The target was a host attachment protein from Bacteroidota, possibly a single domain of it: MSKCAGIWIETKNAMLITVEKDKPASVKTIESTIETRERIQGESKKFGRFGNQYLTFEKKRRNKREEQTTLFIKTIIQELDTFDKFVIFGPSKMKHKFEKEIFLIPNLVSKLEGIYNADRLTKNQKVAWVNDYFKTIA

The starting binder was a nanobody, numbered sequentially along its chain like the target: QVQLQESGGGLVQAGGSLRLSCAASGNVSDFYGVGWYRQAPGKEREFVAGIHDDETTQADSVKGRFTISRDNAKNTVYLQMNSLKPEDTAVYYCAAFKSRQTFVYWGQGTQVTVSS

A model of the two together, with the target as the first chain:
Amino acid sequence: MSKCAGIWIETKNAMLITVEKDKPASVKTIESTIETRERIQGESKKFGRFGNQYLTFEKKRRNKREEQTTLFIKTIIQELDTFDKFVIFGPSKMKHKFEKEIFLIPNLVSKLEGIYNADRLTKNQKVAWVNDYFKTIA
Amino acid sequence: QVQLQESGGGLVQAGGSLRLSCAASGNVSDFYGVGWYRQAPGKEREFVAGIHDDETTQADSVKGRFTISRDNAKNTVYLQMNSLKPEDTAVYYCAAFKSRQTFVYWGQGTQVTVSS
């Protein structure tokens, strides 16, 4: 039985929309722990205002955000093992980061149908988008 | 439509070198990523090395031995394989990600055989 997924991805969440023949689409929401705001710890005067300590905090904050982004995407990837095909859509540049992780996994590379920009869709519109997509290729 | 053609495979002694080429029929500047993958008999296809968004990545098993590069003027991506081992024996495939409405294109593969 062919089982397909549409993945709407934003910075902090994703919707996994499952489509199977003769079944209503199902929706699963996956939330992220990505921090978008963070206090600068140990803003110290040891190296002055632009010393190594401040640059270290900025680098540490960037590294943590990237790690959380990777974990978020890997959580979604764990859901993809059972699907025959999938498509990624949404407004965020997260789509590129998703593609980069898929790039390392040949089995999933073969299942990726495409990545599309889409914005300002309701839940029902996202479901319709996915249904229409797989109707035209199935 | 993009078509990919691998070349440069063959039979080589352990410790030898080969250079694989992946020629594209489309404009290489449109590719967001290009990767080399391999499949040994009875095994699943695995990632070898790639360029994605101008970053290079190699699998741990080939780090230090394989180098990927791109020549935009020739519309070609290369995989330089040095210090080849018998376990590198596989069919090598290239795949490309086009930047807009990403499509994955696969080549037909080229055989690499490393004898002991």

Every structure and outcome described here came from computation, not from an assay.

The first mutant carried F103→G in the binder's CDR3, where the phenylalanine had only grazed target E113 and Y116. The swap was predicted to be highly advantageous, and the mutant became the parent sequence. Glycine itself merely brushed target L112 and E113, but binder R100 now packed against the target's strand residue I115 and formed a backbone-to-backbone hydrogen bond with it, while binder F97 lost contact with target E99. Removing the ring and freeing the backbone probably let the loop settle against the strand.

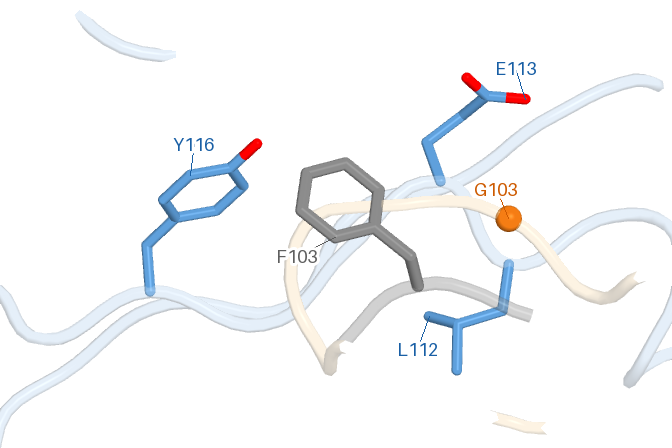
Binder F103→G near target L112, E113 and Y116, with the old side chain in gray, the new one in orange and target residues in blue. Throughout, dashed lines are the polar contacts of just the one model drawn; the text follows the consensus of the predictions, so the two can differ.

In CDR1, Y32→F removed the hydroxyl from a tyrosine that both packed against target E99 and hydrogen-bonded to it. This mutant scored far below the parent sequence. The ring still lay against E99, but the hydrogen bond was gone, which suggested that the glutamate needed a polar partner here.

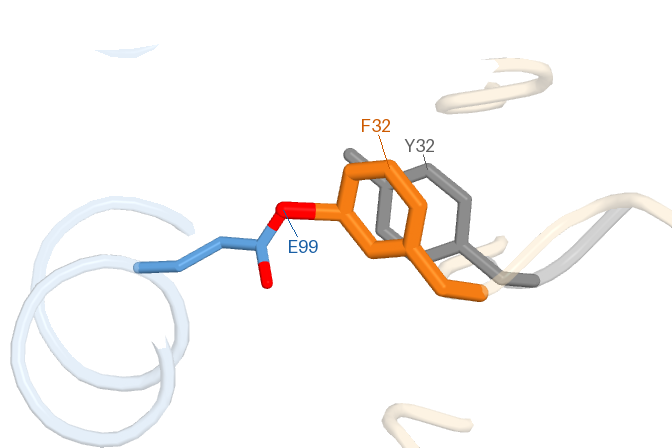
Binder Y32→F beside target E99.

T57→L replaced a CDR2 threonine that made only glancing contact with target L104. The swap was predicted to be advantageous and was carried forward. Leucine packed against target K100 and F103, its longer nonpolar side chain apparently reaching the lysine's aliphatic stem and the aromatic ring on this helix.

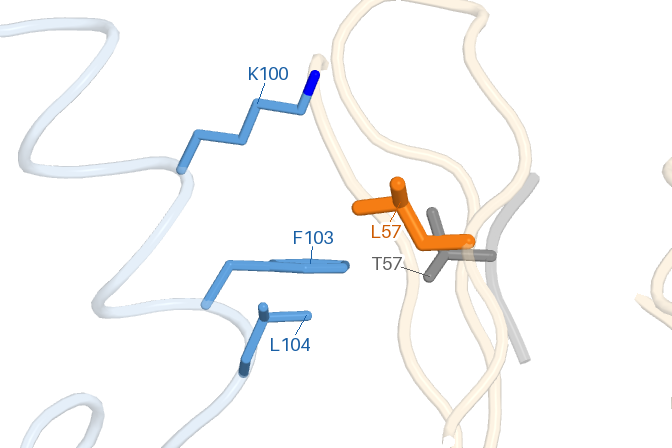
Binder T57→L with target K100, F103 and L104.

The arginine exchanged in R100→L hydrogen-bonded to target H96, packed against H96 and I115, and made the backbone bond to I115. The mutant fell far below the parent sequence. Leucine kept the packing and backbone bond and also touched target E99, but could not hydrogen-bond to H96. Binder Q101 and W106 also lost their bonds to the target's I115 backbone and S110, respectively. Extra nonpolar contact seemed a poor substitute for these polar links.

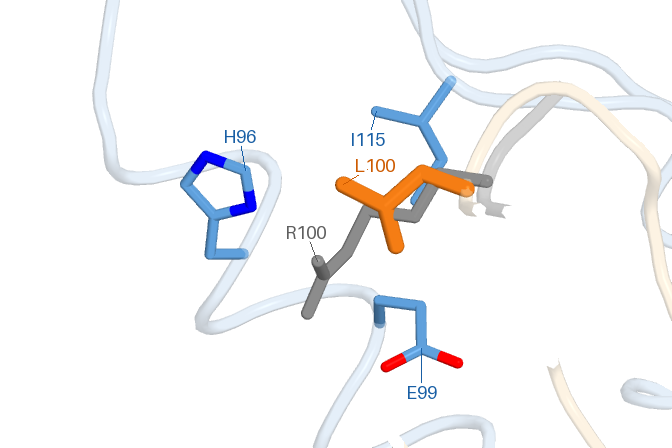
Binder R100→L with target H96, E99 and I115.

Binder H52, in CDR2, hydrogen-bonded to target E99 and lay against E99, K100 and F103. Enlarging it through H52→W was predicted to be severely damaging. Tryptophan packed against target F103 and L104 but left E99 and K100, while binder F47 and L57 both lost their packing on F103, and L57 also on K100. The bulky indole probably forfeited the hydrogen bond and displaced its neighbours.

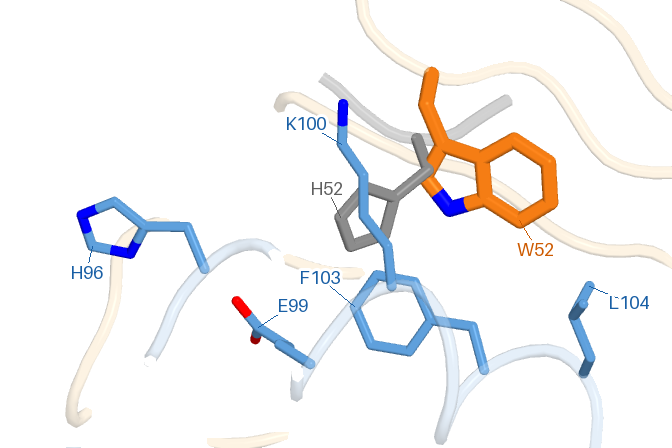
Binder H52→W with target H96, E99, K100, F103 and L104.

Y32→L put an aliphatic side chain in place of the tyrosine that bonded to and packed against target E99. It scored far below the parent sequence. Leucine scarcely reached E99, and binder R100 and Q101 lost their contacts with target I115. As with phenylalanine, the missing hydroxyl was a likely cause, here with effects extending into CDR3.

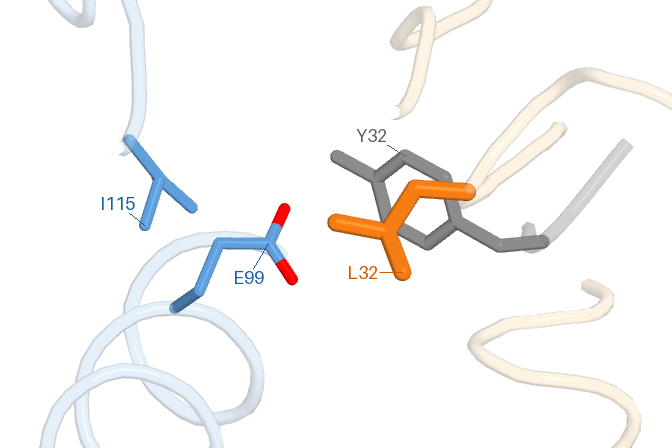
Binder Y32→L with target E99 and I115.

The next mutant, G33→A, added a methyl group to a CDR1 glycine that lay just within reach of target F103. It scored above the parent sequence and took its place. Alanine packed against the F103 ring, presumably filling a small gap without disturbing other contacts.

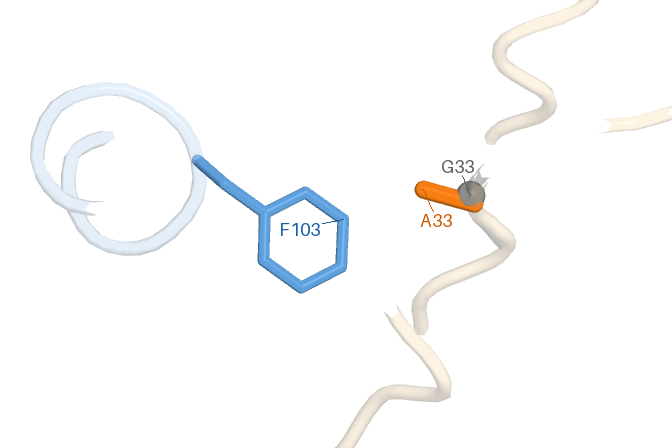
Binder G33→A beside target F103.

D53→Y changed a CDR2 aspartate with no stable contact to the target. The predicted damage was large. Tyrosine made no stable contact either, yet binder R100 and Q101 lost their hold on target I115, while binder W106 gained packing against target V109. Direct contacts did not explain the result; the aspartate may have helped to organise the binder's loops.

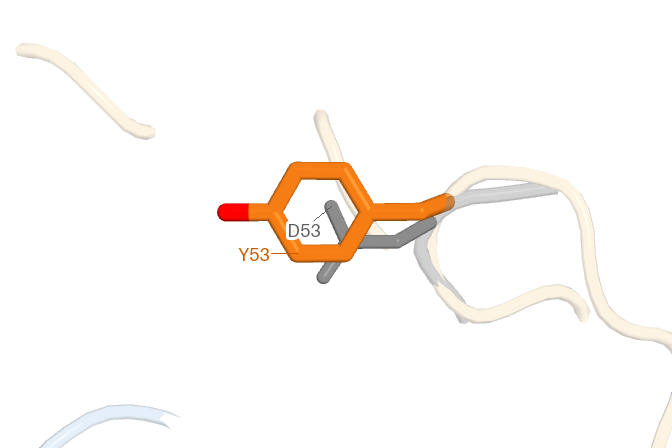
Binder D53→Y, with no target residue close enough to be drawn.

In CDR3, F97→L shrank a residue that rested against both target F103 and V109. This swap was predicted to be damaging. Leucine retained F103 but lost V109, suggesting that the larger ring was needed to span the two hydrophobic side chains.

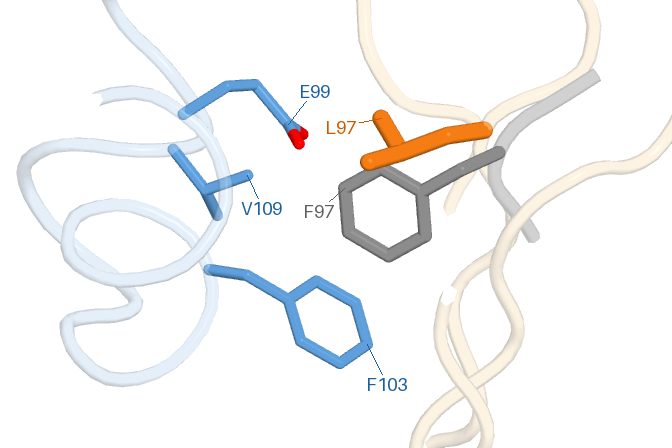
Binder F97→L with target E99, F103 and V109.

H52→Y returned to the histidine that bonded to target E99 and packed against E99, K100 and F103. The swap was predicted to be tolerated, with no clear gain, so the parent sequence kept histidine. Tyrosine preserved all those contacts and added a hydrogen bond to the backbone of target H96, and binder R100 formed a salt bridge with E99. A single polar ring evidently could do the same job, although the contacts did not explain why the additions brought no benefit.

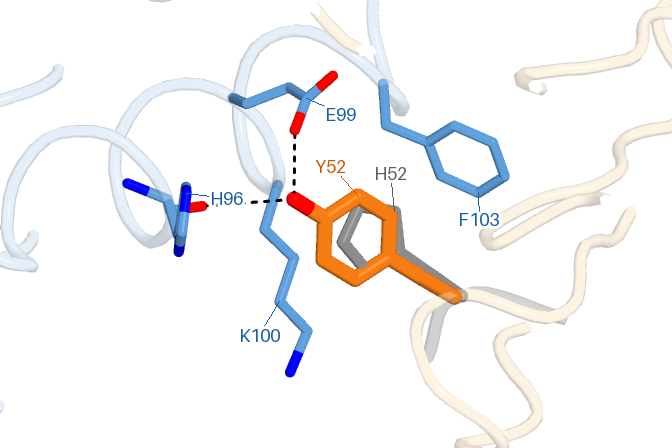
Binder H52→Y with target H96, E99, K100 and F103.

The CDR3 glutamine replaced in Q101→Y hydrogen-bonded to the backbone of target I115 and packed against Y116. The mutant scored below the parent sequence. Tyrosine still met Y116, and binder W106 gained contact with target V109, but the bond to I115 disappeared. The strand's backbone was probably better served by a flexible amide than by a rigid ring.

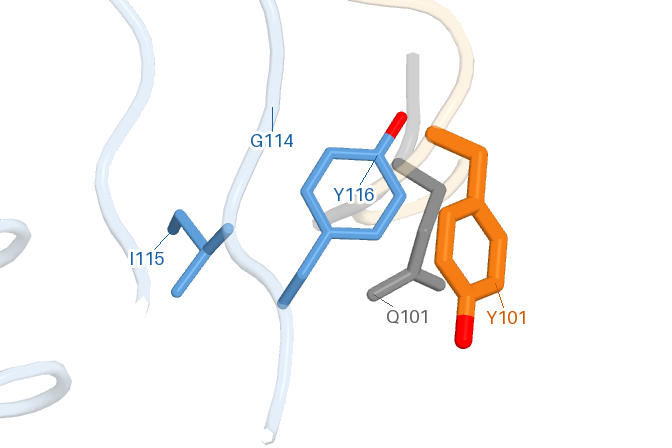
Binder Q101→Y with target G114, I115 and Y116.

R100→V placed a short, branched residue where arginine had engaged target H96 and I115. It was predicted to be strongly damaging. Valine held both the packing and the backbone bond with I115 but lost H96 entirely. The Q101 and W106 hydrogen bonds vanished, as with leucine, and binder L57 left target K100, although W106 gained packing on V109. Both replacements pointed to a need for arginine's long reach and polar tip.

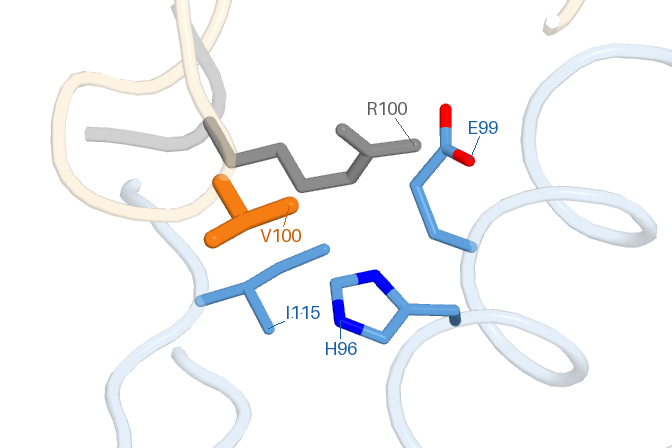
Binder R100→V with target H96, E99 and I115.

With H52→Q, an amide replaced the ring that bonded to target E99 and contacted K100 and F103. This mutant scored far below the parent sequence. Glutamine packed against K100 and F103 but lost E99, and binder L57 lost K100; a new salt bridge from binder R100 to E99 did not compensate. Of the three replacements at position 52, only tyrosine had kept the bond to E99, making that bond the likely distinction.

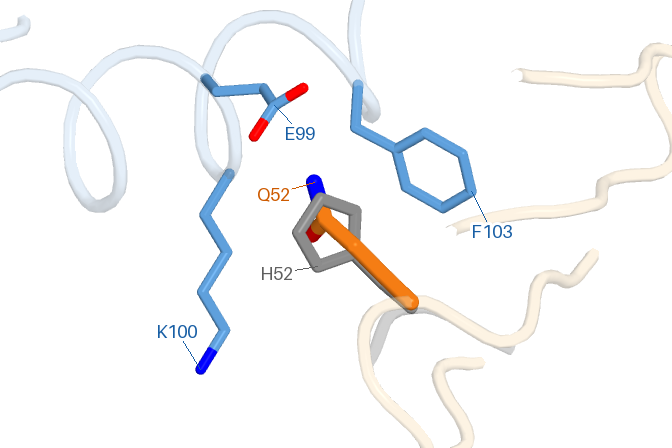
Binder H52→Q with target E99, K100 and F103.

V104→A trimmed a CDR3 valine that packed against target V109. The mutant scored about level with the parent sequence, which remained unchanged. Alanine hardly touched V109, but binder W106 packed against it instead, giving up its hydrogen bond to target S110. The tryptophan may have covered for the missing methyl groups.

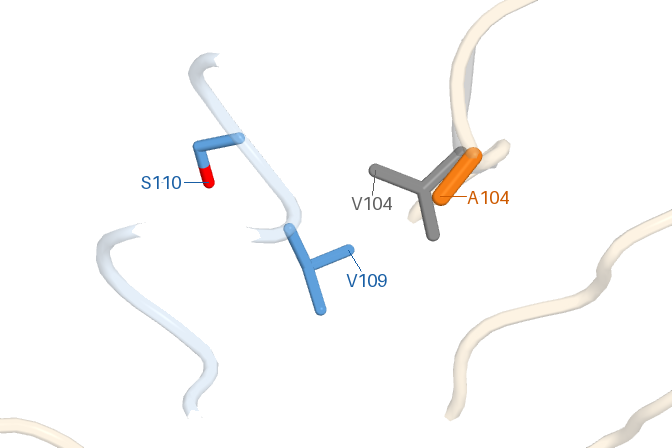
Binder V104→A with target V109 and S110.

G50→L introduced a side chain at a CDR2 glycine that only skimmed target F103. The swap was predicted to be very damaging. Leucine and binder Y32 both gained packing on F103, and binder R100 packed and formed a salt bridge with target E99. However, binder F47 and L57 lost F103, and binder H52 lost its packing on E99. Leucine probably crowded a space that the target's ring needed.

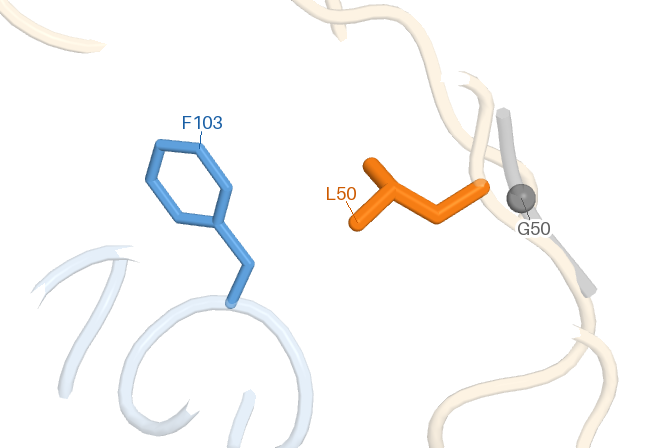
Binder G50→L beside target F103.

I51→V shortened a CDR2 isoleucine that had only marginal contact with target F103. It was predicted to be tolerated but no better, and was not retained. Valine's contact was equally faint, so the lost carbon presumably contributed little to the interface.

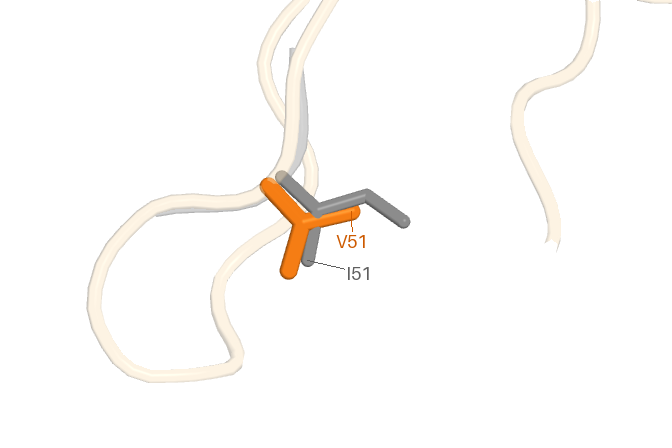
Binder I51→V, with no target residue close enough to be drawn.

The best design therefore carried G33→A + T57→L + F103→G. It scored far above the starting nanobody, and its interface was predicted with confidence. Its sequence was: QVQLQESGGGLVQAGGSLRLSCAASGNVSDFYAVGWYRQAPGKEREFVAGIHDDETLQADSVKGRFTISRDNAKNTVYLQMNSLKPEDTAVYYCAAFKSRQTGVYWGQGTQVTVSS

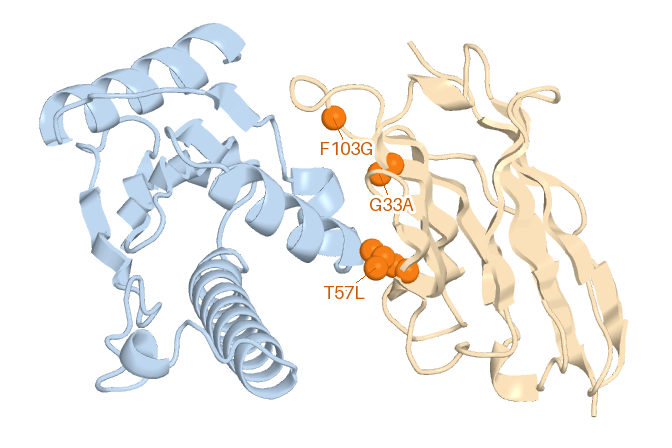
The final complex, with the target in pale blue, the binder in pale orange and side chains differing from the start as orange spheres.

Overall, the predictions favored a close-fitting nonpolar surround for target F103: a small alanine at binder position 33, leucine at 57, and phenylalanine at 97 to reach across to target V109, with glycine at 50 leaving room. Framework residues Y37, E44, R45, F47 and W106 also contacted the target between F103 and S110, but were never varied.

Beside this patch, the predictions favored well-placed hydrogen bonds. Target E99 was best served by tyrosine at binder position 32 and histidine or tyrosine at 52, target H96 by arginine at 100, and the I115 backbone by glutamine at 101 and the main chain of residue 100, apparently helped by glycine at binder position 103. Binder positions 51 and 104 tolerated smaller side chains. The swaps to avoid were those that removed these hydrogen bonds, shortened the ring at 97, or added bulk at 50 or, despite its lack of stable target contact, at 53.